The target is a SnoaL-like domain protein from Thermaceae: MTRARYEAYIRRFNAQDLSVFEEFLWPEVRVLNGTLELLGREAMQAHYARIWRTFRETLEIERWVGDGEGVAVQMRAHFEALRDDPASPFGPVAAGERFEFEGLVLYRVQDGRFTEIRVAYNRFTHTDREGRKRELGIPH

The starting binder is a nanobody, numbered sequentially along its chain rather than by an antibody scheme: QVQLVESGGGLVQPRGSLRLSCAASGFVTALYSVSWYRQAPGKEREMVSTIYPFFGRTNYSDSVKGRFTISRDNAKNTVYLHMNSLKPEDTAVYYCNAATATDSPWGQGTQVTVSS

Backbone model:
């Protein structure tokens, strides 16, 4: 996995292009994200389809380390609720609320596709419509 | 599809304690929350407590706040409802409900009876 190919994945992810997962994920990809475990490409697609129904999500890569077998990144993710959602994956939200992830993501790579994705949290925060910030627990 | 099995219901004396379990099994596309609901005879089903395991957030109805605690096992497969200071009005069938990326399955329920 080259840096240029990974950046192409991030650009399509940031455009909320669900078809990106067909190009970049192994069919039996495993995803470990806090308490969330997803098995298979279809589960990954369903998860982000649900997230992006309510949130605009934007990933920023602050540091890259990669070789032919894996990628590790220092990542920041921003979520903005575009609409009210009483059943959102992050709990009840109103439009304009924000969430922010800071942490590390480790990818295993085979044939230019991700076979495993692991997310480790440094910080996860919520900002309400009045700008009040609250740290959420680190999922583990 | 996620399958939910409740257990731990039974007969208990007033001011007693009980722990309900909700075990999740099957393939999980994404598990966003687990809730406990209850339904007493002749009443509508009501929310008791919800846990959002991804963020560790919890929520409680006013009627149980301070007496009940929802928690999650570190193994990520079981959610508990710890019920303390039980009252006759807590008598109900307790149901667990999950929210996933694709559906919102229910368990079959477990009876809790607080003796009169």
């Amino acid at each position: 996995m080259t840096r240029a190919r990974y950046e192409a994945y991030i650009r399509r992810f940031n455009a909320q292009d669900l078809s990106v997962f067909e190009e970049f994920l192994w069919p039996e990809v495993r995803v470990l994200n806090g308490t969330l475990e997803l098995l298979g490409r279809e589960a990954m697609q369903a998860h982000y389809a649900r997230i992006w129904r309510t949130f605009r999500e934007t990933l920023e890569i602050e540091r890259w380390v990669g070789d032919g077998e894996g990628v590790a990144v220092q990542m920041r993710a921003h979520f903005e609720a575009l609409r009210d959602d009483p059943a959102s994956p992050f709990g009840p939200v109103a439009a304009g609320e924000r969430f922010e992830f800071e942490g590390l993501v480790l990818y295993r790579v085979q044939d230019g596709r991700f076979t495993e994705i692991r997310v480790a949290y440094n910080r996860f925060t919520h900002t309400d419509r009045e700008g009040r910030k609250r740290e959420l627990g680190i999922p583990h | 599809q996620v399958q939910l099995v409740e257990s731990g219901g039974g007969l208990v004396q007033p001011r007693g304690s009980l722990r309900l379990s909700c075990a999740a099994s099957g393939f999980v596309t994404a598990l966003y929350s687990v809730s406990w609901y209850r339904q007493a005879p002749g009443k509508e089903r009501e929310m008791v407590s919800t846990i959002y395991p991804f963020f560790g957030r919890t929520n409680y109805s006013d009627s149980v706040k301070g007496r009940f605690t929802i928690s999650r096992d570190n193994a990520k497969n079981t959610v508990y409802l710890h019920m303390n200071s039980l009252k006759p009005e807590d008598t109900a069938v307790y149901y667990c409900n999950a929210a996933t990326a694709t559906d919102s399955p229910w368990g079959q329920g477990t009876q809790v009876t607080v003796s009169s």

The site on the target includes a stretch of strand and loop from Asn33 to Leu39, a helix bearing Ala43, Ala46 and His47, and a proline-rich loop from Pro86 to Pro92. Tyr121, Phe124 and the loop from Leu136 to Pro139 complete it. In the starting design, the first baseline, Tyr32 of the binder's CDR1 hydrogen-bonds to target His47. From CDR2, Tyr52 and Arg57 meet the proline-rich loop, while Phe54 and Phe55 lie against target Phe90 and its neighbours. Ala101 of CDR3 touches the helix. All structures and outcomes here are model predictions, and experiments might show something different.

The first mutant, Phe27→Leu with Thr29→Phe, is predicted to be tolerated, with no clear gain, so the baseline stays. These CDR1 residues originally graze the target, Phe27 at Leu39 and Thr29 at Leu38 and Ala43, and neither replacement finds a lasting partner. The binder shifts: its Tyr32 leaves target His47 and Pro89, its Leu31 meets target Leu36 and Leu38, and its Ser33 hydrogen-bonds to the backbone of target Ala87. The gains and losses appear to cancel.

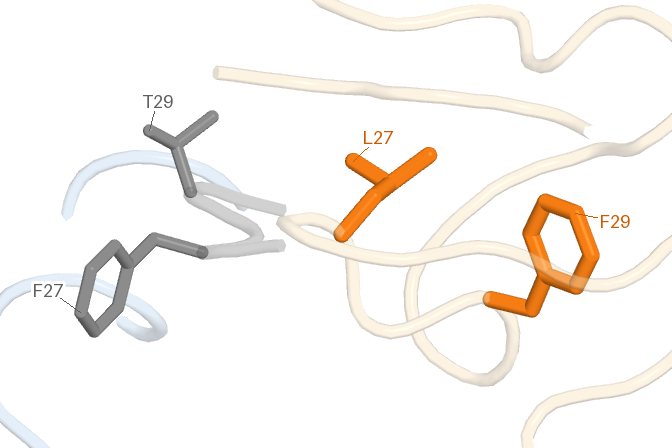
Phe27→Leu and Thr29→Phe, with the old binder laid onto the new pose; old side chains are gray, new ones orange and target residues blue, though none is close enough to appear here. The close-ups each come from a single predicted structure, whose polar contacts are dashed; a bond that most other predictions lack is treated as absent in the text.

With Tyr52→Trp, computed binding goes up, and the mutant becomes the baseline. Both the old and the new CDR2 side chain rest on target Gly91 and Pro92. Glycine leaves its backbone exposed and proline offers a nonpolar ring, so together they make a good seat for an aromatic face. The broader indole probably covers that seat more fully.

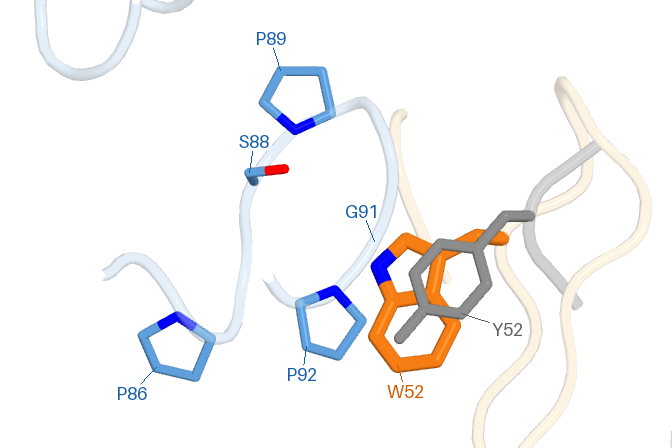
Tyr52→Trp beside target Pro86, Ser88, Pro89, Gly91 and Pro92.

Combining Tyr32→Gln, Phe54→Asn, Phe55→Leu and Ala101→Trp is predicted to be severely damaging, and the mutant is dropped. It has no reliable placement on the target, so only the old contacts can be read. The mutations remove rings that lie on target His47, Leu36, Phe90 and Tyr121, among others, and add bulk beside target Ala46. Either kind of change could be responsible.

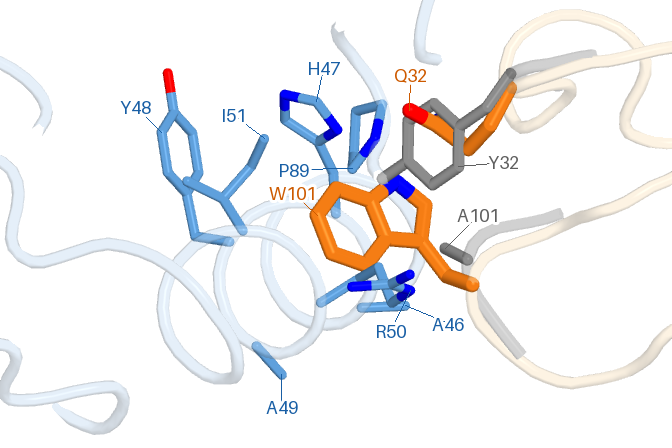
Ala101→Trp and Tyr32→Gln laid onto the baseline pose, near target Ala46, His47, Arg50 and Pro89.

The pair Arg57→Phe and Ala101→Leu comes out ahead in the prediction and is carried forward. In CDR2, position 57 gives up a hydrogen bond to the backbone of target Phe90, keeps its contact with Gly91 and reaches target Phe99. In CDR3, the leucine spans target Ala43, Ala46 and His47, where alanine meets only Ala46. Binder Ala30 also gains a backbone hydrogen bond with target Glu37, and binder Phe27 settles on target Leu39. Wider nonpolar contact is a plausible cause, but the share of each mutation is unknown.

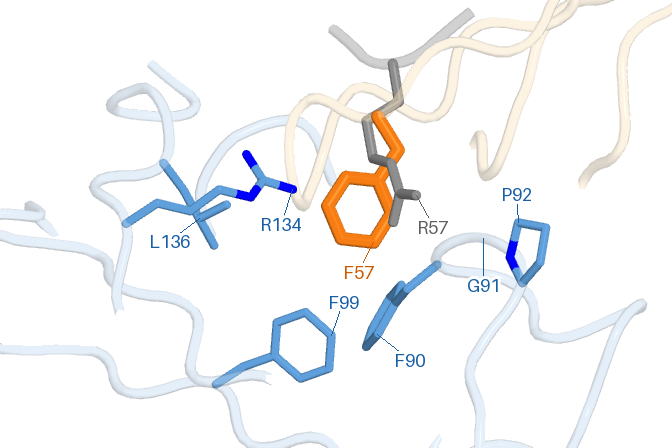
Arg57→Phe among target Phe90, Gly91, Pro92, Phe99, Arg134 and Leu136.

Ala99→Pro sends computed binding sharply down and is not kept. Neither residue at this CDR3 position has a persistent contact with the target, so the effect is presumably indirect. Proline restricts the backbone and may alter how the loops sit. Binder Ala30 loses its backbone bond with target Glu37 and binder Tyr32 leaves target Leu36, while new CDR2 contacts with target Tyr121, Arg134 and Pro139 evidently do not compensate.

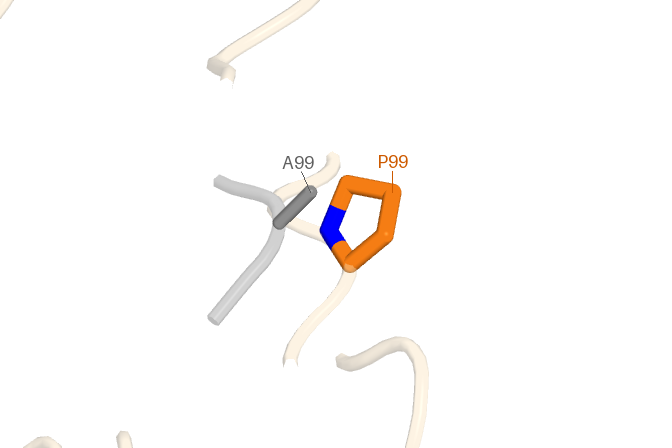
Ala99→Pro, with no target residue near enough to be drawn.

A mutant carrying Thr29→Ser, Ala30→Ser, Ala99→Pro and Leu101→Ala is predicted to bind more tightly and becomes the baseline. Whereas Thr29 leans on target Leu38, Ser29 pairs backbone to backbone with target Glu37 and makes a further hydrogen bond to it. Position 30, which previously holds the backbone pairing, now only brushes the strand. The restored Ala101 touches just His47 on the target helix. In CDR2, Trp52 gains a hydrogen bond to the backbone of target Ser88, and Phe54 and Phe57 reach target Pro139 and Leu136, respectively.

The added polar bonds may explain the gain, although no single mutation can be credited. The proline that is so costly alone is accommodated in this company, which shows how much a mutation's effect can depend on the rest of the sequence.

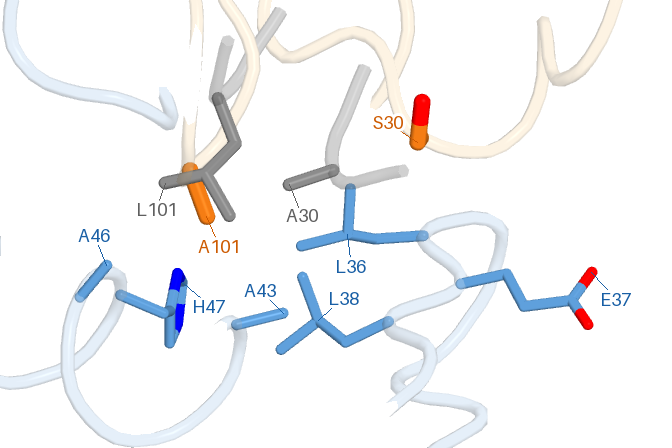
Leu101→Ala and Ala30→Ser with target Leu36, Glu37, Leu38, Ala43, Ala46 and His47.

The reversion Trp52→Tyr comes out behind in the prediction, so tryptophan stays. Tyrosine still covers target Gly91 and Pro92, but lacks the hydrogen bond to Ser88 and the contact with Phe90. Binder Phe57 also loses target Leu136. Tryptophan is thus preferred in two different backgrounds, which supports the idea that its larger ring suits this loop.

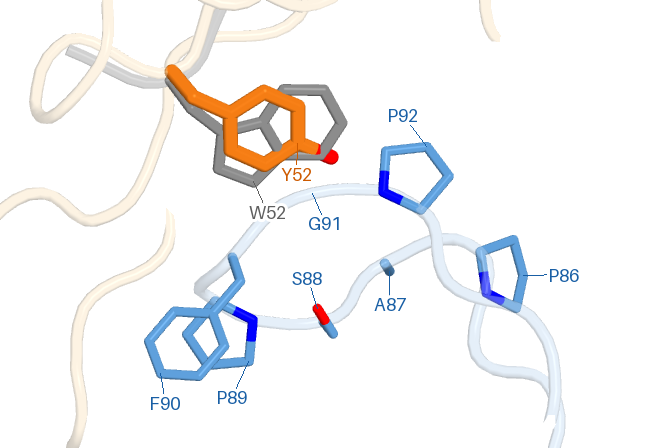
Trp52→Tyr against the target loop from Pro86 to Pro92.

When Tyr32→Trp is joined with Phe54→Ile, computed binding falls steeply, and the baseline holds. No dependable pose emerges. In the baseline, Tyr32 fits among target Leu36, His47 and Pro89, and Phe54 lies in a largely nonpolar pocket formed by target Asn33, Leu36, Phe90, Tyr121 and Pro139. Tryptophan may be too large for the first space, or the β-branched isoleucine poorly shaped for the second.

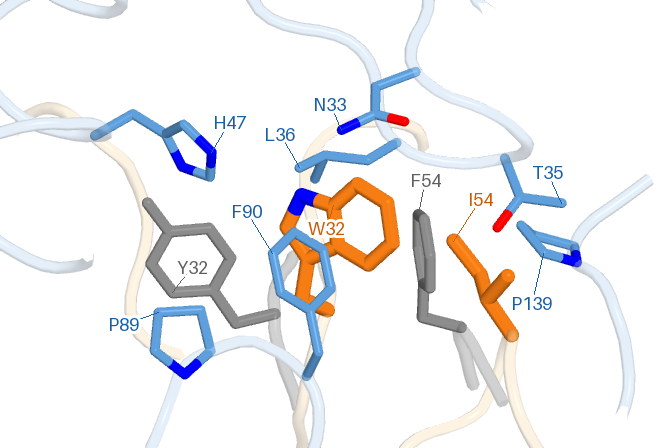
Phe54→Ile and Tyr32→Trp laid onto the baseline pose, near target Asn33, Leu36, His47, Pro89, Phe90 and Pro139.

Phe54→Leu leaves computed binding about level and is not adopted. Of the ring's partners on the target, leucine retains only Pro139, but the binder's neighbouring Phe55 picks up target Tyr121. An aromatic ring is apparently dispensable at position 54, perhaps because leucine is still hydrophobic and the neighbour takes over some of the packing.

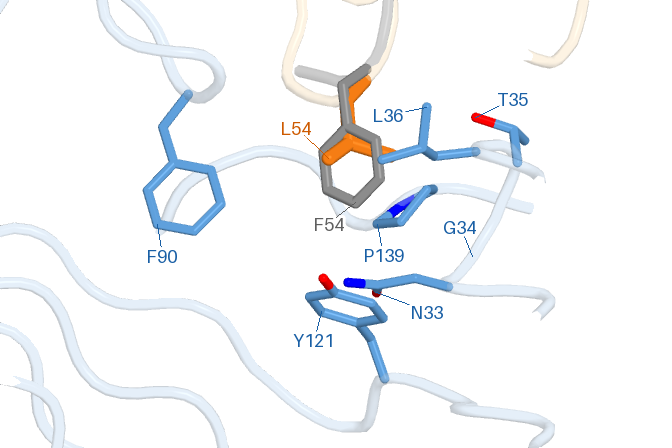
Phe54→Leu with target Asn33 to Leu36, Phe90, Tyr121 and Pro139.

The Phe54→His mutant is predicted to bind more weakly, and phenylalanine remains. Histidine hydrogen-bonds to target Thr35 and lies along Thr35 and Leu36, no longer touching Phe90, Tyr121 or Pro139. Binder Trp52 loses target Phe90 as well. Set beside the leucine result, this suggests that the pocket values nonpolar character above ring shape, and that a new hydrogen bond does not make up the difference.

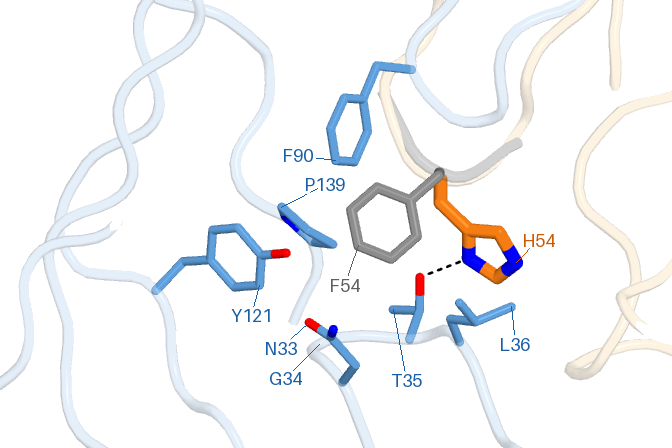
Phe54→His with target Asn33 to Leu36, Phe90, Tyr121 and Pro139.

Together, Tyr32→Trp, Phe54→Ile, Phe57→Val and Ala101→Leu come out far behind in the prediction and are discarded. The bound arrangement is too uncertain to interpret. Valine shortens a side chain that covers target Gly91, Pro92 and Leu136, and leucine enlarges one next to target His47. The mutations at 32 and 54 already suffice for a large loss, and these additions do not rescue them.

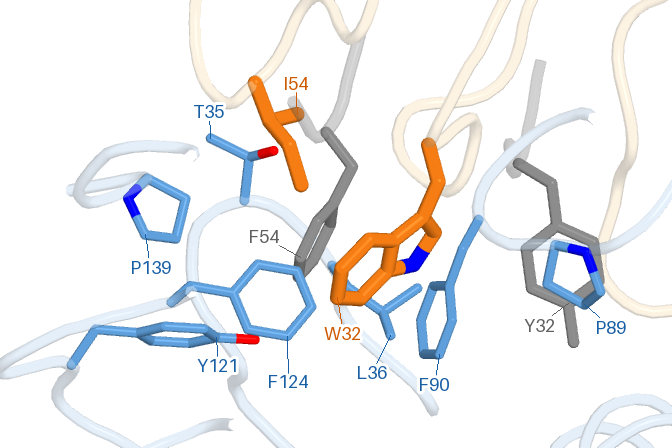
Phe54→Ile and Tyr32→Trp near target Thr35, Leu36, Pro89, Phe90, Tyr121, Phe124 and Pro139.

Ser29→Phe is predicted to be highly damaging, so serine is retained. The mutant yields no trustworthy pose. Phenylalanine has no hydroxyl to offer target Glu37, and its bulk may keep the two backbones from pairing. The same residue is tolerated in the first mutant, but there position 29 has no bond to Glu37 to lose.

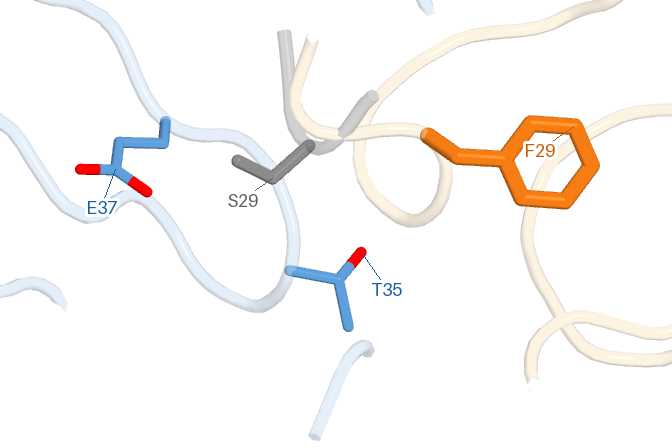
Ser29→Phe laid onto the baseline pose, beside target Thr35 and Glu37.

With Tyr32→Lys, Phe54→Leu, Phe55→Pro and Phe57→Tyr, computed binding goes down by a wide margin, and none is kept. The binder cannot be placed with confidence. Since leucine at 54 is tolerated alone, suspicion falls on the other mutations or on the combination. Lysine puts a flexible, charged chain where a ring meets target His47. Proline constrains CDR2 and removes the ring that contacts target Phe90, Phe124, Gly137 and Pro139.

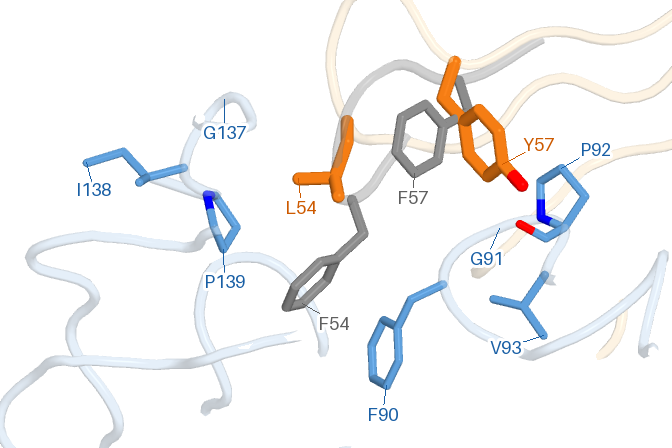
Phe54→Leu and Phe57→Tyr laid onto the baseline pose, near target Phe90 to Val93 and Gly137 to Pro139.

The single mutant Tyr32→Ala is predicted to bind far more weakly and is set aside. It has no well-defined pose. A methyl group can reproduce neither the tyrosine's hydrogen bond to target His47 nor its reach across Leu36, His47 and Pro89. These partners belong to the target's strand, helix and proline-rich loop, so Tyr32 probably anchors the binder where those elements meet.

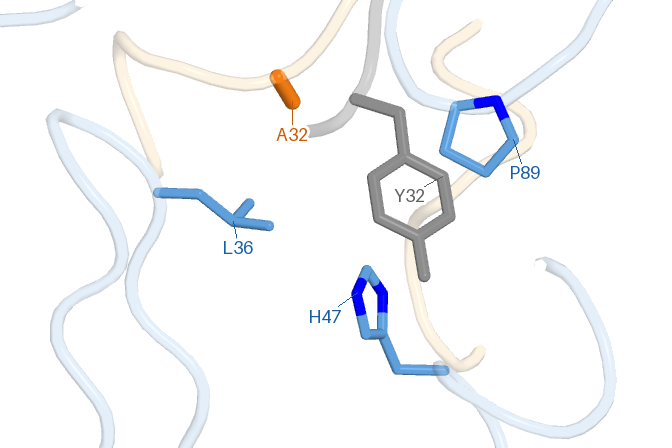
Tyr32→Ala laid onto the baseline pose, with target Leu36, His47 and Pro89.

Ser29→Thr with Leu31→Arg lowers computed binding greatly, leaving the baseline unchanged. No reliable new contacts can be assigned. Threonine keeps a hydroxyl but adds a methyl group near target Glu37, and arginine brings a charge to a position that skims target Leu36. Earlier baselines accommodate Thr29, which makes arginine the likelier cause, though the two are not separated here.

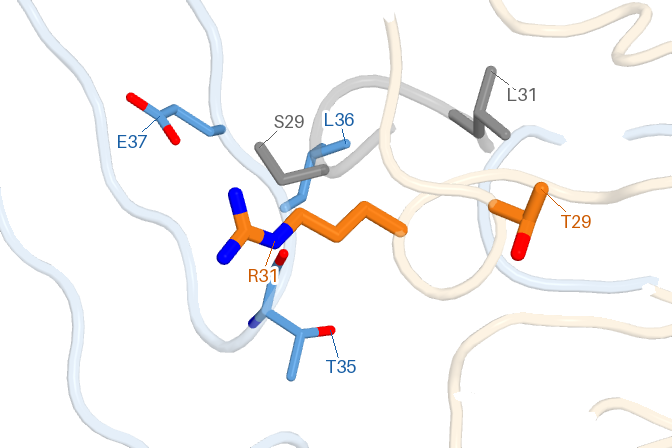
Leu31→Arg and Ser29→Thr laid onto the baseline pose, along target Thr35, Leu36 and Glu37.

The set Ser30→Tyr, Tyr32→Glu, Trp52→Phe and Phe54→Ile falls far behind in the prediction and is not carried forward. Its pose is unresolved. Glutamate removes the ring next to target His47, and phenylalanine lacks the indole NH that can bond to the backbone of target Ser88. Losing Tyr32 might be enough on its own, so little can be concluded about the other positions.

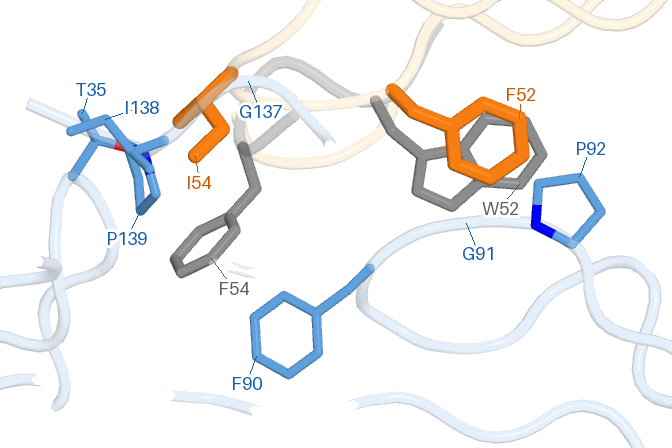
Phe54→Ile and Trp52→Phe laid onto the baseline pose, near target Thr35, Phe90 to Pro92 and Gly137 to Pro139.

Pairing Phe27→Trp with Phe54→His is predicted to be very damaging, and the baseline stands. There is no convincing bound structure. Histidine at 54 is less costly alone, so the tryptophan seems to add to the harm. Binder Phe27 lies across target Glu37 and Leu39, where a larger ring might disturb the nearby backbone pairing.

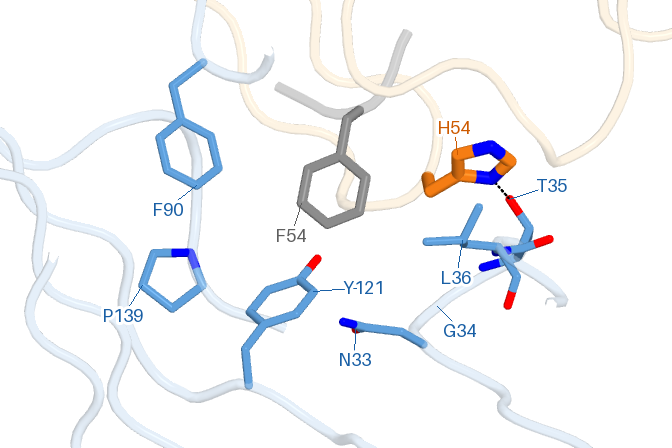
Phe54→His amid target Asn33 to Leu36, Phe90, Tyr121 and Pro139.

For Phe27→Ile with Ser29→Tyr, computed binding drops sharply, and neither mutation is retained. Here too the binder's position is uncertain. Isoleucine takes away the flat ring on target Glu37 and Leu39, while tyrosine enlarges the residue bonded to Glu37. The result echoes Ser29→Phe and fits crowding at the strand, although position 27 may contribute.

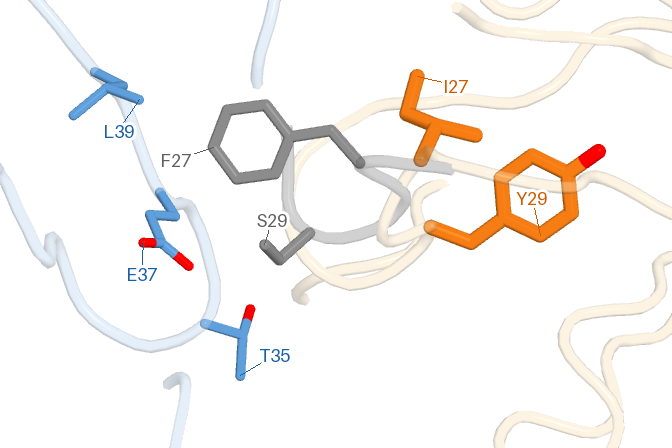
Ser29→Tyr and Phe27→Ile laid onto the baseline pose, beside target Thr35, Glu37 and Leu39.

The best design overall carries Thr29→Ser, Ala30→Ser, Tyr52→Trp, Arg57→Phe and Ala99→Pro. It comes out far ahead of the start in the prediction, and its interface is modelled with confidence. Its sequence is: QVQLVESGGGLVQPRGSLRLSCAASGFVSSLYSVSWYRQAPGKEREMVSTIWPFFGFTNYSDSVKGRFTISRDNAKNTVYLHMNSLKPEDTAVYYCNAPTATDSPWGQGTQVTVSS

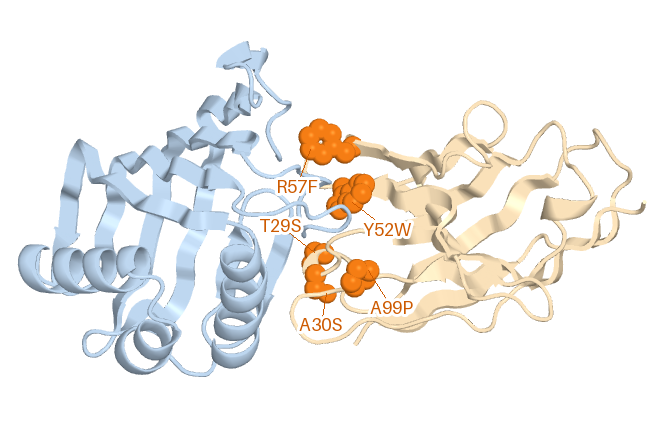
The whole final complex, with the target pale blue, the binder pale orange and the side chains that differ from the start as orange spheres.

Against this target, the predictions favor a closely fitted CDR1 and a broad hydrophobic CDR2. In CDR1, they call for tyrosine at 32, bonded to target His47, and a small polar serine at 29, paired with target Glu37, with Phe27 lying alongside. In CDR2, they prefer tryptophan to tyrosine at 52, over the target's proline-rich loop, and a nonpolar residue at 54, where phenylalanine and leucine both serve. Phe55 and Phe57 extend this surface toward target Phe124, Leu136 and Pro139, though neither is tested alone. CDR3 contributes modestly, with Ala101 and Thr102 on the target helix.

The changes to avoid are removing the ring at 32, placing a bulky residue at 29 once it pairs with the strand, and making 54 polar. Arginine at 31, tryptophan at 27 or 32 and isoleucine at 54 are suspect, but appear only in combinations. Proline at 99 is supported only in the company of Ser29, Ser30 and Ala101, so the predictions favor keeping those residues together.